# Side-chain replacements in a minibinder against acyl carrier protein

The target is acyl carrier protein from Desulfovibrionaceae.

Target sequence: MNHSDIEKTVNAALSEEFELDPESLTPSARIREDLGLDSLDIVDMVIVLEKAFGCKLHNKESLAKIRTVGDIHAFIAALRDQGALGESG

Starting binder sequence: SKAAREKRKKKFKKAMNALMGEIEDLLPILKKKGDTKNAAQLQALYDKGSYLVNNDSEIDAMSDSEQEDFVEVTLMKVLAVLAFLASQ

Modelled complex:
Amino acid sequence: MNHSDIEKTVNAALSEEFELDPESLTPSARIREDLGLDSLDIVDMVIVLEKAFGCKLHNKESLAKIRTVGDIHAFIAALRDQGALGESG
Amino acid sequence: SKAAREKRKKKFKKAMNALMGEIEDLLPILKKKGDTKNAAQLQALYDKGSYLVNNDSEIDAMSDSEQEDFVEVTLMKVLAVLAFLASQ
């Protein structure tokens, strides 16, 4: 799964789950400040992303570092590089 | 406002339903492994979450902070169990 596939999958999941305009999902978009997602939404987001990638987001310290959509992309890419993504297909 | 409160309650239910779905997947695994302690802890969180999502008045009685705390506690337990299972 290349980085473009990660971006597409993340952005589609976020757009669908939170009814976000796909064009607003730029790498610099801040999850709280720009997309308006609060702490309840972030829990929902974690679960949606785990299902989309077949991964387990086990490290809460890594989750605390995520502030932008680009941070999500990088986090998933790092999990892929570690072999931590499930077989998504 | 009433609209804002209803929107937040909807978000709470959505987050709780997502977490309860994860617990539903984990409980059979824990029971098959004989991990009765983790199974009981997740079952208790599931039962409380199910009660809340089906009883709007109980959600309305919770402060925003209480809603966030319960969701966070539930998420942290789910993640801890997932990490434990991954280490086995």

Every structure here, and every verdict on whether binding gains, loses or holds steady, is computed rather than measured.

## 1. L19Y and E22D

The starting design is the first reference for comparison. In its helix 1, L19Y replaces a leucine resting on target V43 and I47, while E22D shortens a glutamate that touches I47 and lies near the like-charged target E50.

The pair ranks worse and is dropped. The variant cannot be placed reliably on the target, so its contacts are unknown. Tyrosine may fit this aliphatic patch poorly, but either replacement could be responsible.

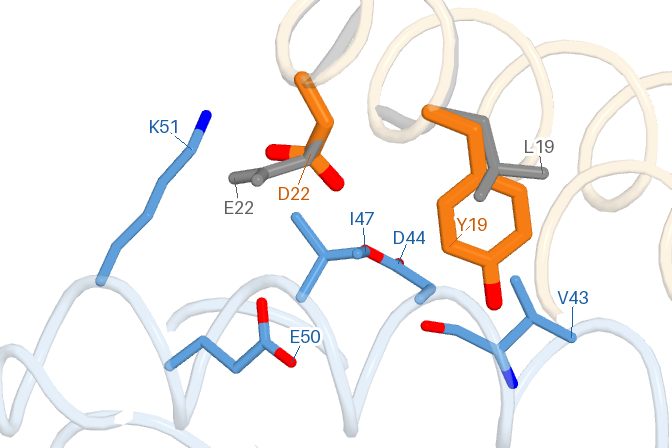
L19Y and E22D laid onto the reference pose, with old side chains gray, new ones orange, and target residues, including V43, I47 and E50, blue. Only one of the repeated predictions is pictured each time, with dashes for its possible hydrogen bonds; the text goes by what most predictions agree on, which may be fewer bonds.

## 2. V71W

Binder V71, in helix 4, sits against target L40 and V43. V71W exchanges its small branched side chain for a double ring.

Predicted affinity falls sharply, and valine stays. No dependable bound structure emerges. Both residues are hydrophobic, so the likely problem is too little room for tryptophan.

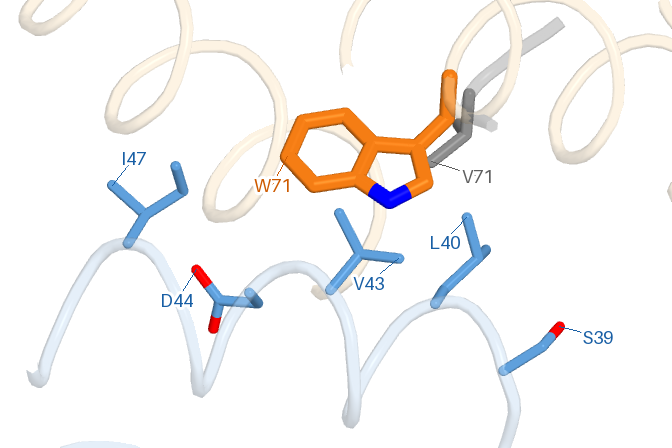
V71W beside target S39, L40, V43, D44 and I47.

## 3. K11R and K14A

This step alters two lysines in binder helix 1. K11 forms salt bridges with target D38 and D41 and touches L40. K14 bridges to target E17 and D44 and hydrogen-bonds to the E17 backbone.

Predicted binding is weaker, so both lysines remain. The new contacts are uncertain, but alanine cannot form salt bridges, and arginine presents its charge in a different shape. Either might loosen the pairing with these acids.

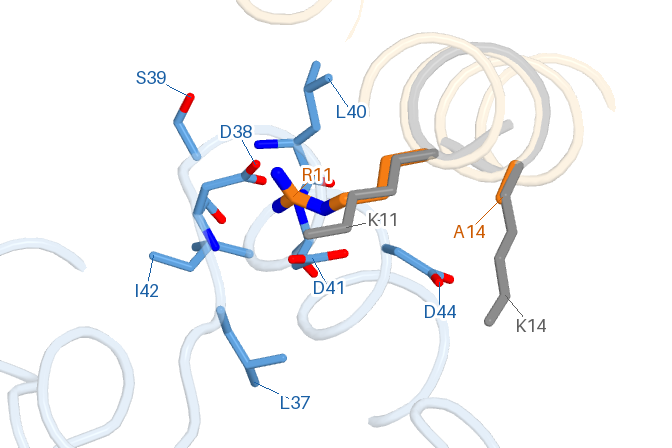
K11R and K14A overlaid on the reference pose, near target D38, L40, D41 and D44.

## 4. R8Y

R8Y puts tyrosine in place of a helix 1 arginine that pairs with target D38 and leans on target L40.

The replacement is computed to be unfavorable and is set aside. Although the model gives no trustworthy pose, the lost charge is a plausible cause: tyrosine could cover a leucine but cannot make a salt bridge.

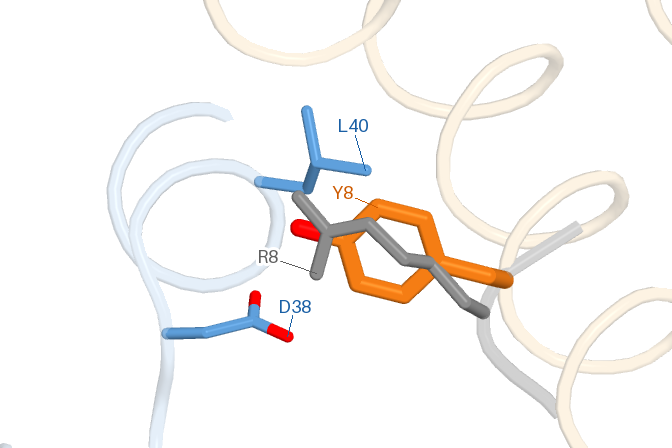
R8Y with target D38 and L40.

## 5. F12P and L19Q

In binder helix 1, F12P replaces a phenylalanine that only grazes target L40, and L19Q replaces the leucine against target V43 and I47.

The modelled interface deteriorates greatly, and the reference stands. With no credible complex to inspect, chemistry suggests two causes. Proline disrupts a helix's backbone hydrogen bonds, and glutamine brings a polar amide to a hydrophobic surface.

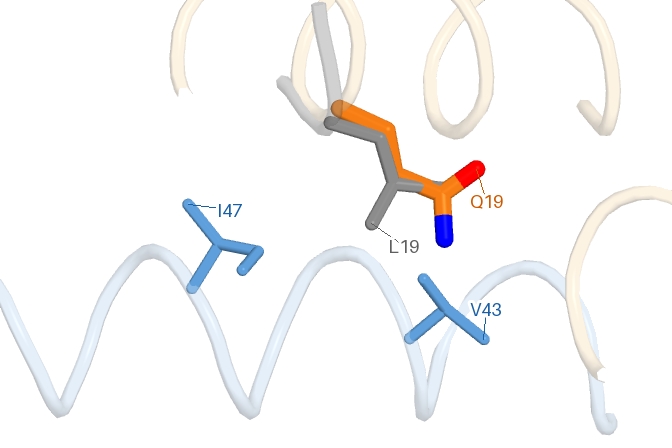
L19Q superimposed on the reference pose, beside target V43 and I47.

## 6. K11W and L19W

Tryptophan goes in at two binder positions: K11, which pairs with target D38 and D41, and L19, which contacts target V43 and I47.

This variant ranks far worse and is discarded. Its placement is unresolved. Lost charge, added bulk or both could explain the result.

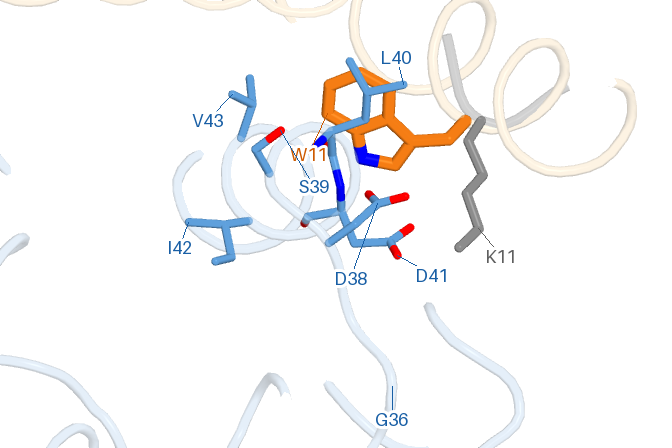
K11W laid onto the reference pose, near target D38, L40 and D41.

## 7. K14H and V71W

K14H changes the binder lysine that bridges target E17 and D44. V71W again enlarges the binder valine facing target L40 and V43.

Predicted binding is much weaker, and neither is kept. No clear binding mode is found. V71W alone causes a large drop in step 2, so this result says little about histidine.

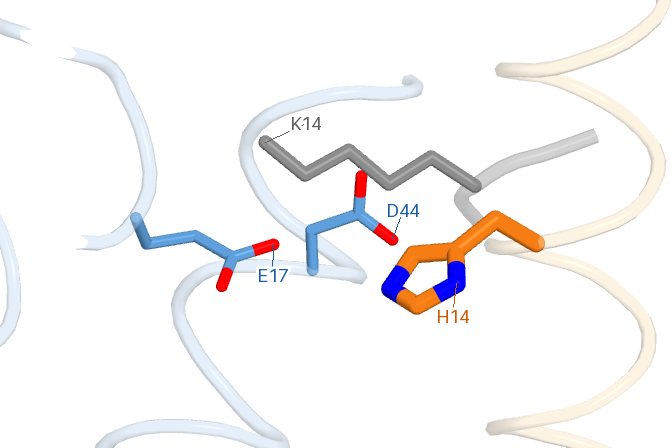
K14H with target E17 and D44.

## 8. R8L and Q67R

R8L removes the binder arginine that meets target D38 and L40. Q67R adds an arginine in helix 4, where glutamine just brushes L40.

Predicted affinity falls, leaving the reference unchanged. The geometry is too uncertain to read, but as in step 4, losing the D38 salt bridge may matter. The added arginine apparently does not compensate.

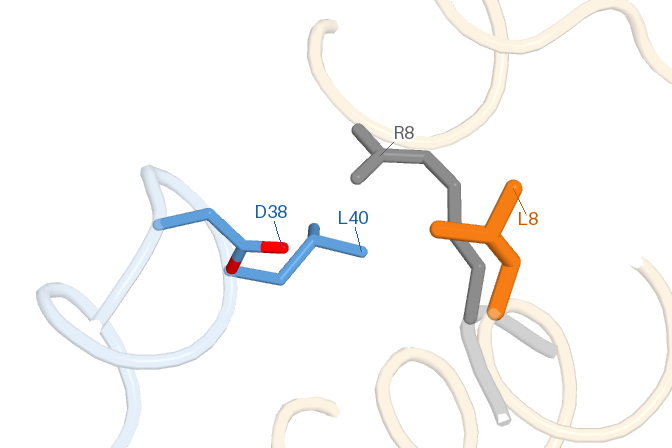
R8L next to target D38 and L40.

## 9. V78I

V78I adds one carbon to a helix 4 valine that has no consistent contact with the target.

The design ranks about the same, and the reference keeps valine. Isoleucine makes no lasting contact either, which probably explains the indifference. Elsewhere, binder E68 gains packing against target S39, while binder L82 loses touch with target K56.

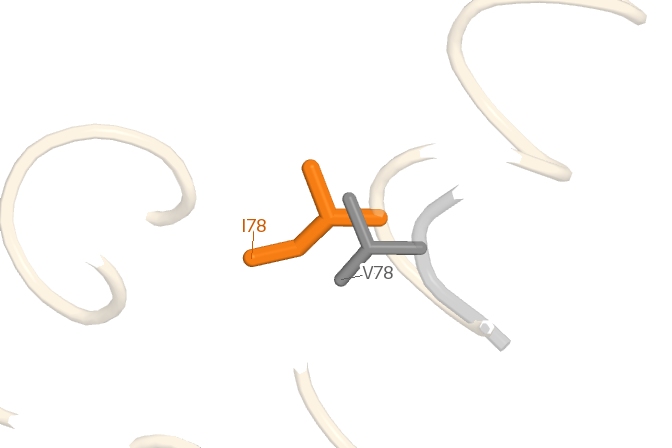
V78I, with no target residue near enough to draw.

## 10. K11N

K11N puts a short, neutral amide in place of the binder lysine that reaches target D38, L40 and D41.

The modelled interface deteriorates, so lysine is retained. No reliable pose results, but this single replacement shows that position 11 matters in its own right. Asparagine probably lacks the reach and charge to engage the aspartates.

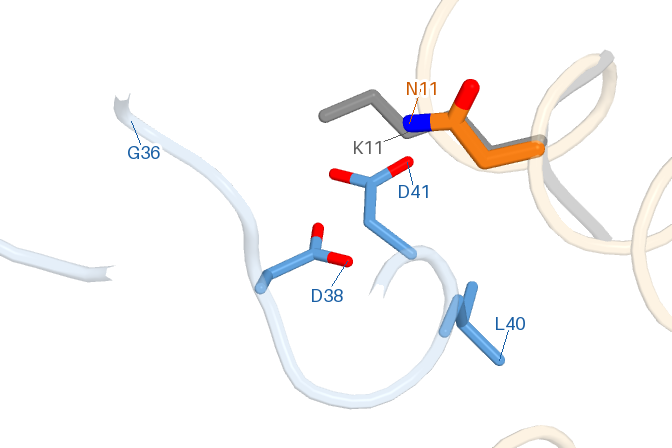
K11N overlaid on the reference pose, with target G36, D38, L40 and D41.

## 11. A15L and E22H

A15L enlarges a helix 1 alanine touching target V43. E22H replaces the binder glutamate that lies against target I47 and close to E50.

Together they are computed to be unfavorable, and both are dropped. The new contacts cannot be established. Any relief of repulsion from E50 seems outweighed, perhaps because leucine is too long here or histidine fits poorly.

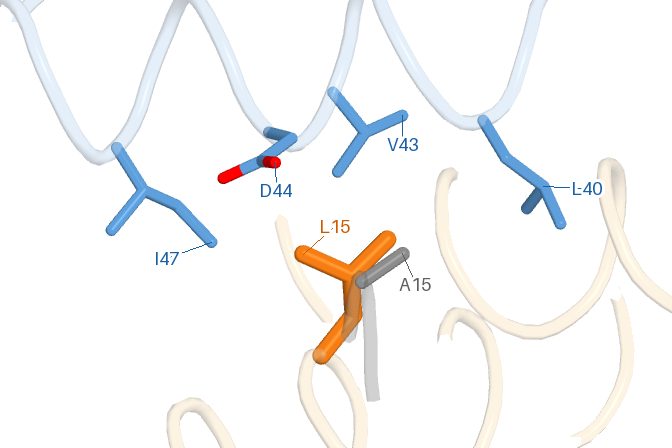
A15L among target L40, V43, D44 and I47.

## 12. F12M and V71F

F12M changes the binder ring that skims target L40, while V71F introduces a ring where binder V71 meets target L40 and V43.

Predicted affinity falls steeply, and the reference holds. The model settles on no convincing arrangement. The result echoes V71W and suggests crowding at position 71, though methionine may contribute.

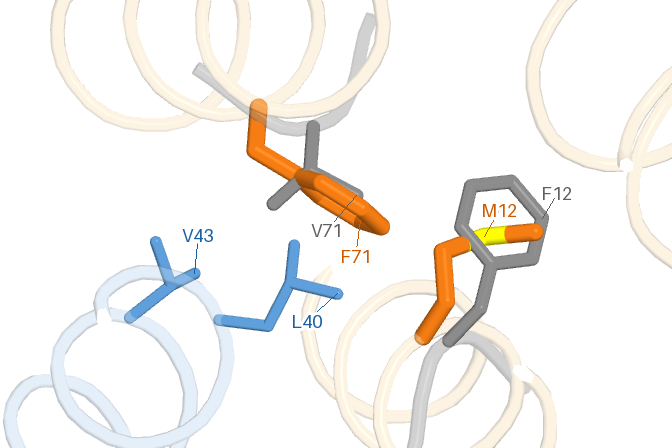
V71F and F12M beside target L40 and V43.

## 13. K11H and F12L

These replacements affect neighbors in binder helix 1: K11, the partner of target D38 and D41, and F12, at the fringe of target L40.

The combination ranks far worse and is not adopted. Its bound orientation is uncertain. Histidine, shorter than lysine and mostly uncharged at neutral pH, probably cannot preserve the salt bridges, and F12L may add a cost of its own.

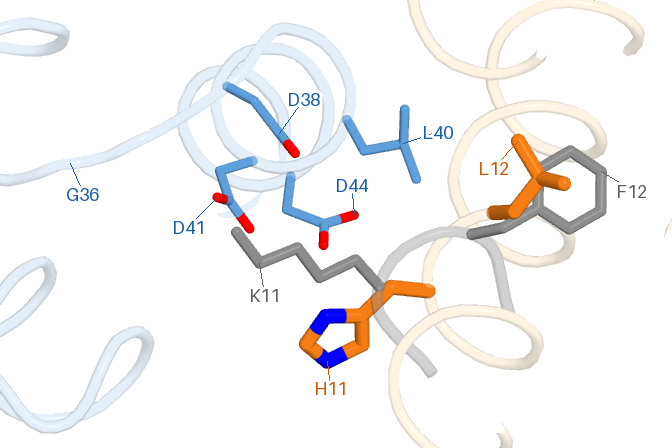
K11H and F12L near target D38, L40, D41 and D44.

## 14. K11H and L75F

K11H again replaces the binder lysine paired with target D38 and D41. It now comes with L75F, at a helix 4 leucine resting on target V43.

Predicted binding is weaker, and the reference stays. There is no firm structure to interpret. Every variant lacking K11 has lost ground, so histidine is a plausible cause, while the effect of phenylalanine cannot be separated.

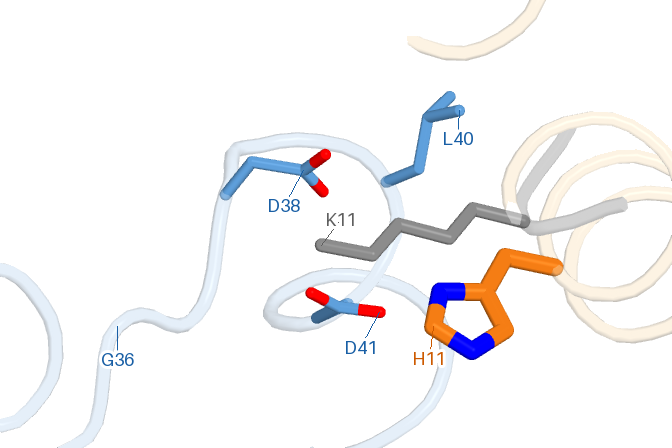
K11H with target G36, D38, L40 and D41.

## 15. Q67V

Q67V puts a small hydrophobic residue in helix 4, where glutamine makes only glancing contact with target L40.

Predicted affinity is essentially unchanged, and the replacement is not carried forward. Valine does settle against L40, and binder E72 gains a salt bridge to target K60, but binder L82 leaves target K56. These changes may roughly cancel.

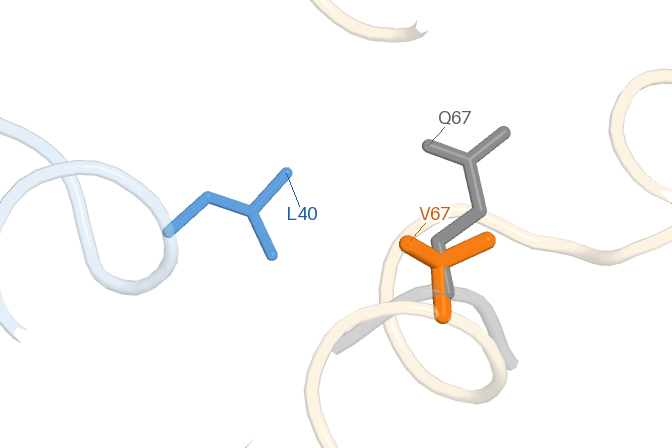
Q67V beside target L40.

## 16. A15V and L75F

Binder A15 in helix 1 and L75 in helix 4 both touch target V43. A15V and L75F enlarge both while keeping them hydrophobic.

The modelled interface improves greatly, and this design becomes the reference. V15 contacts target L40, V43, D44 and I47, while F75 covers target V43 and V46. The binder also shifts: its K7 pairs with target E19, and its E68 approaches the like-charged target D38. Binder K11 loses its D38 bridge and packs against target D44 instead of D41, while binder K14 stops packing on D44.

Fuller packing around V43 likely explains the gain, although neither replacement is tested alone. Compact valine may fit where the leucine of step 11 is too long, but the accompanying replacements differ.

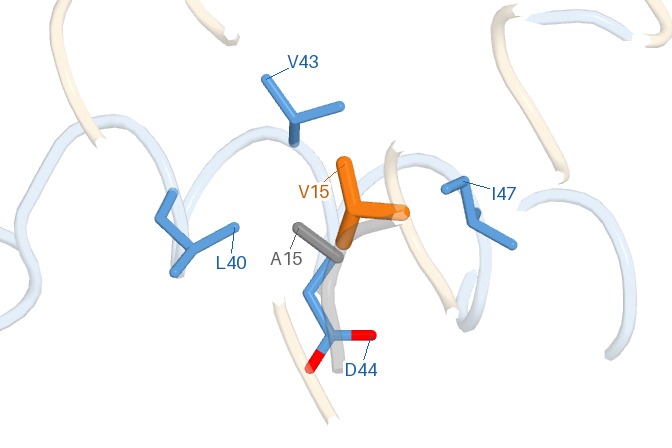
A15V among target L40, V43, D44 and I47.

## 17. L82Y

In the new reference, L82 of binder helix 4 lies against target H58. L82Y gives it an aromatic ring with a hydroxyl.

Predicted affinity rises, and Y82 joins V15 and F75 in the reference. Tyrosine keeps the H58 contact, and binder E22 gains a hydrogen bond to that histidine. A flat ring may suit the imidazole better, or the benefit may come indirectly through E22.

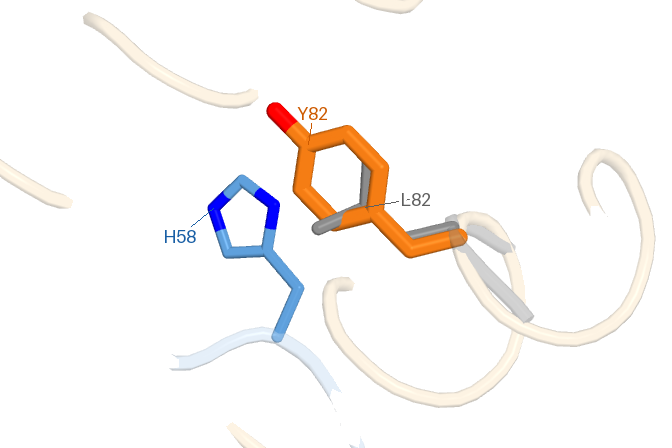
L82Y next to target H58.

## 18. A18Y and E68A

A18Y enlarges a helix 1 alanine touching target I47. E68A trims the helix 4 glutamate that sits against target D38.

The pair is computed to be favorable and is kept. Y18 spans target V43, I47 and E50 and hydrogen-bonds to E50, while A68 touches D38 without a negative charge. Binder F12 now rests on target L40, and binder K14 gains contact with I47 as V15 loses it. Binder E22 is no longer close to E50. Broader packing and reduced repulsion may both help, but their shares are unknown.

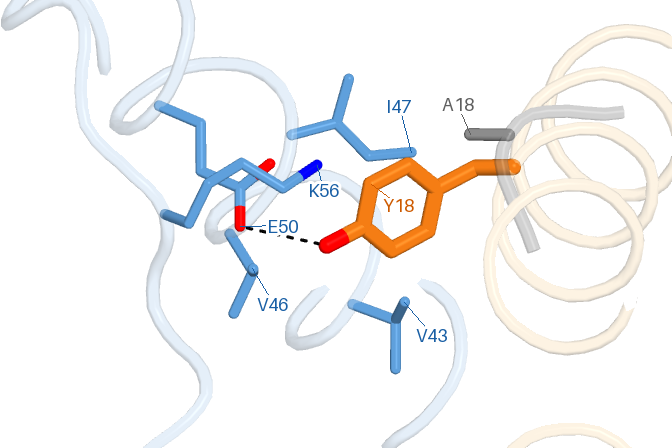
A18Y with target V43, V46, I47, E50 and K56.

## The final design and what the target favors

The best design carries A15V, A18Y, E68A, L75F and L82Y. It ranks far better than the start, and its interface is predicted with confidence.

Final binder sequence: SKAAREKRKKKFKKVMNYLMGEIEDLLPILKKKGDTKNAAQLQALYDKGSYLVNNDSEIDAMSDSEQADFVEVTFMKVLAVYAFLASQ

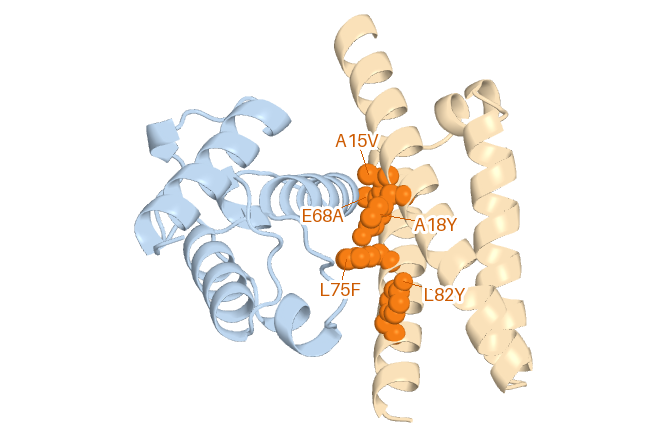
The whole final complex, with the target pale blue, the binder pale orange and side chains that differ from the start as orange spheres.

The predictions favor closely fitted hydrophobic side chains over target L40, V43 and I47. Binder F12, V15, Y18, L19, V71 and F75 provide this cover, with compact valines at 15 and 71 and room for rings at 18 and 75. Farther along, binder Y82 and L79 pack against target H58, and binder E22 hydrogen-bonds to it while pairing with target K56.

Around this patch, the predictions favor long, positive side chains facing the target's acids. In the final model, binder K7 pairs with E19, R8 with D38, K11 with D41 and D44, and K14 with E17 and D44. A small neutral residue appears to suit binder position 68, beside target D38.

The clearest things to avoid are removing the charge at binder position 8 or 11 and putting a bulky ring at 71. Variants replacing binder F12, K14, L19 or E22, including one with proline in helix 1, also rank worse, though that evidence comes only from paired replacements.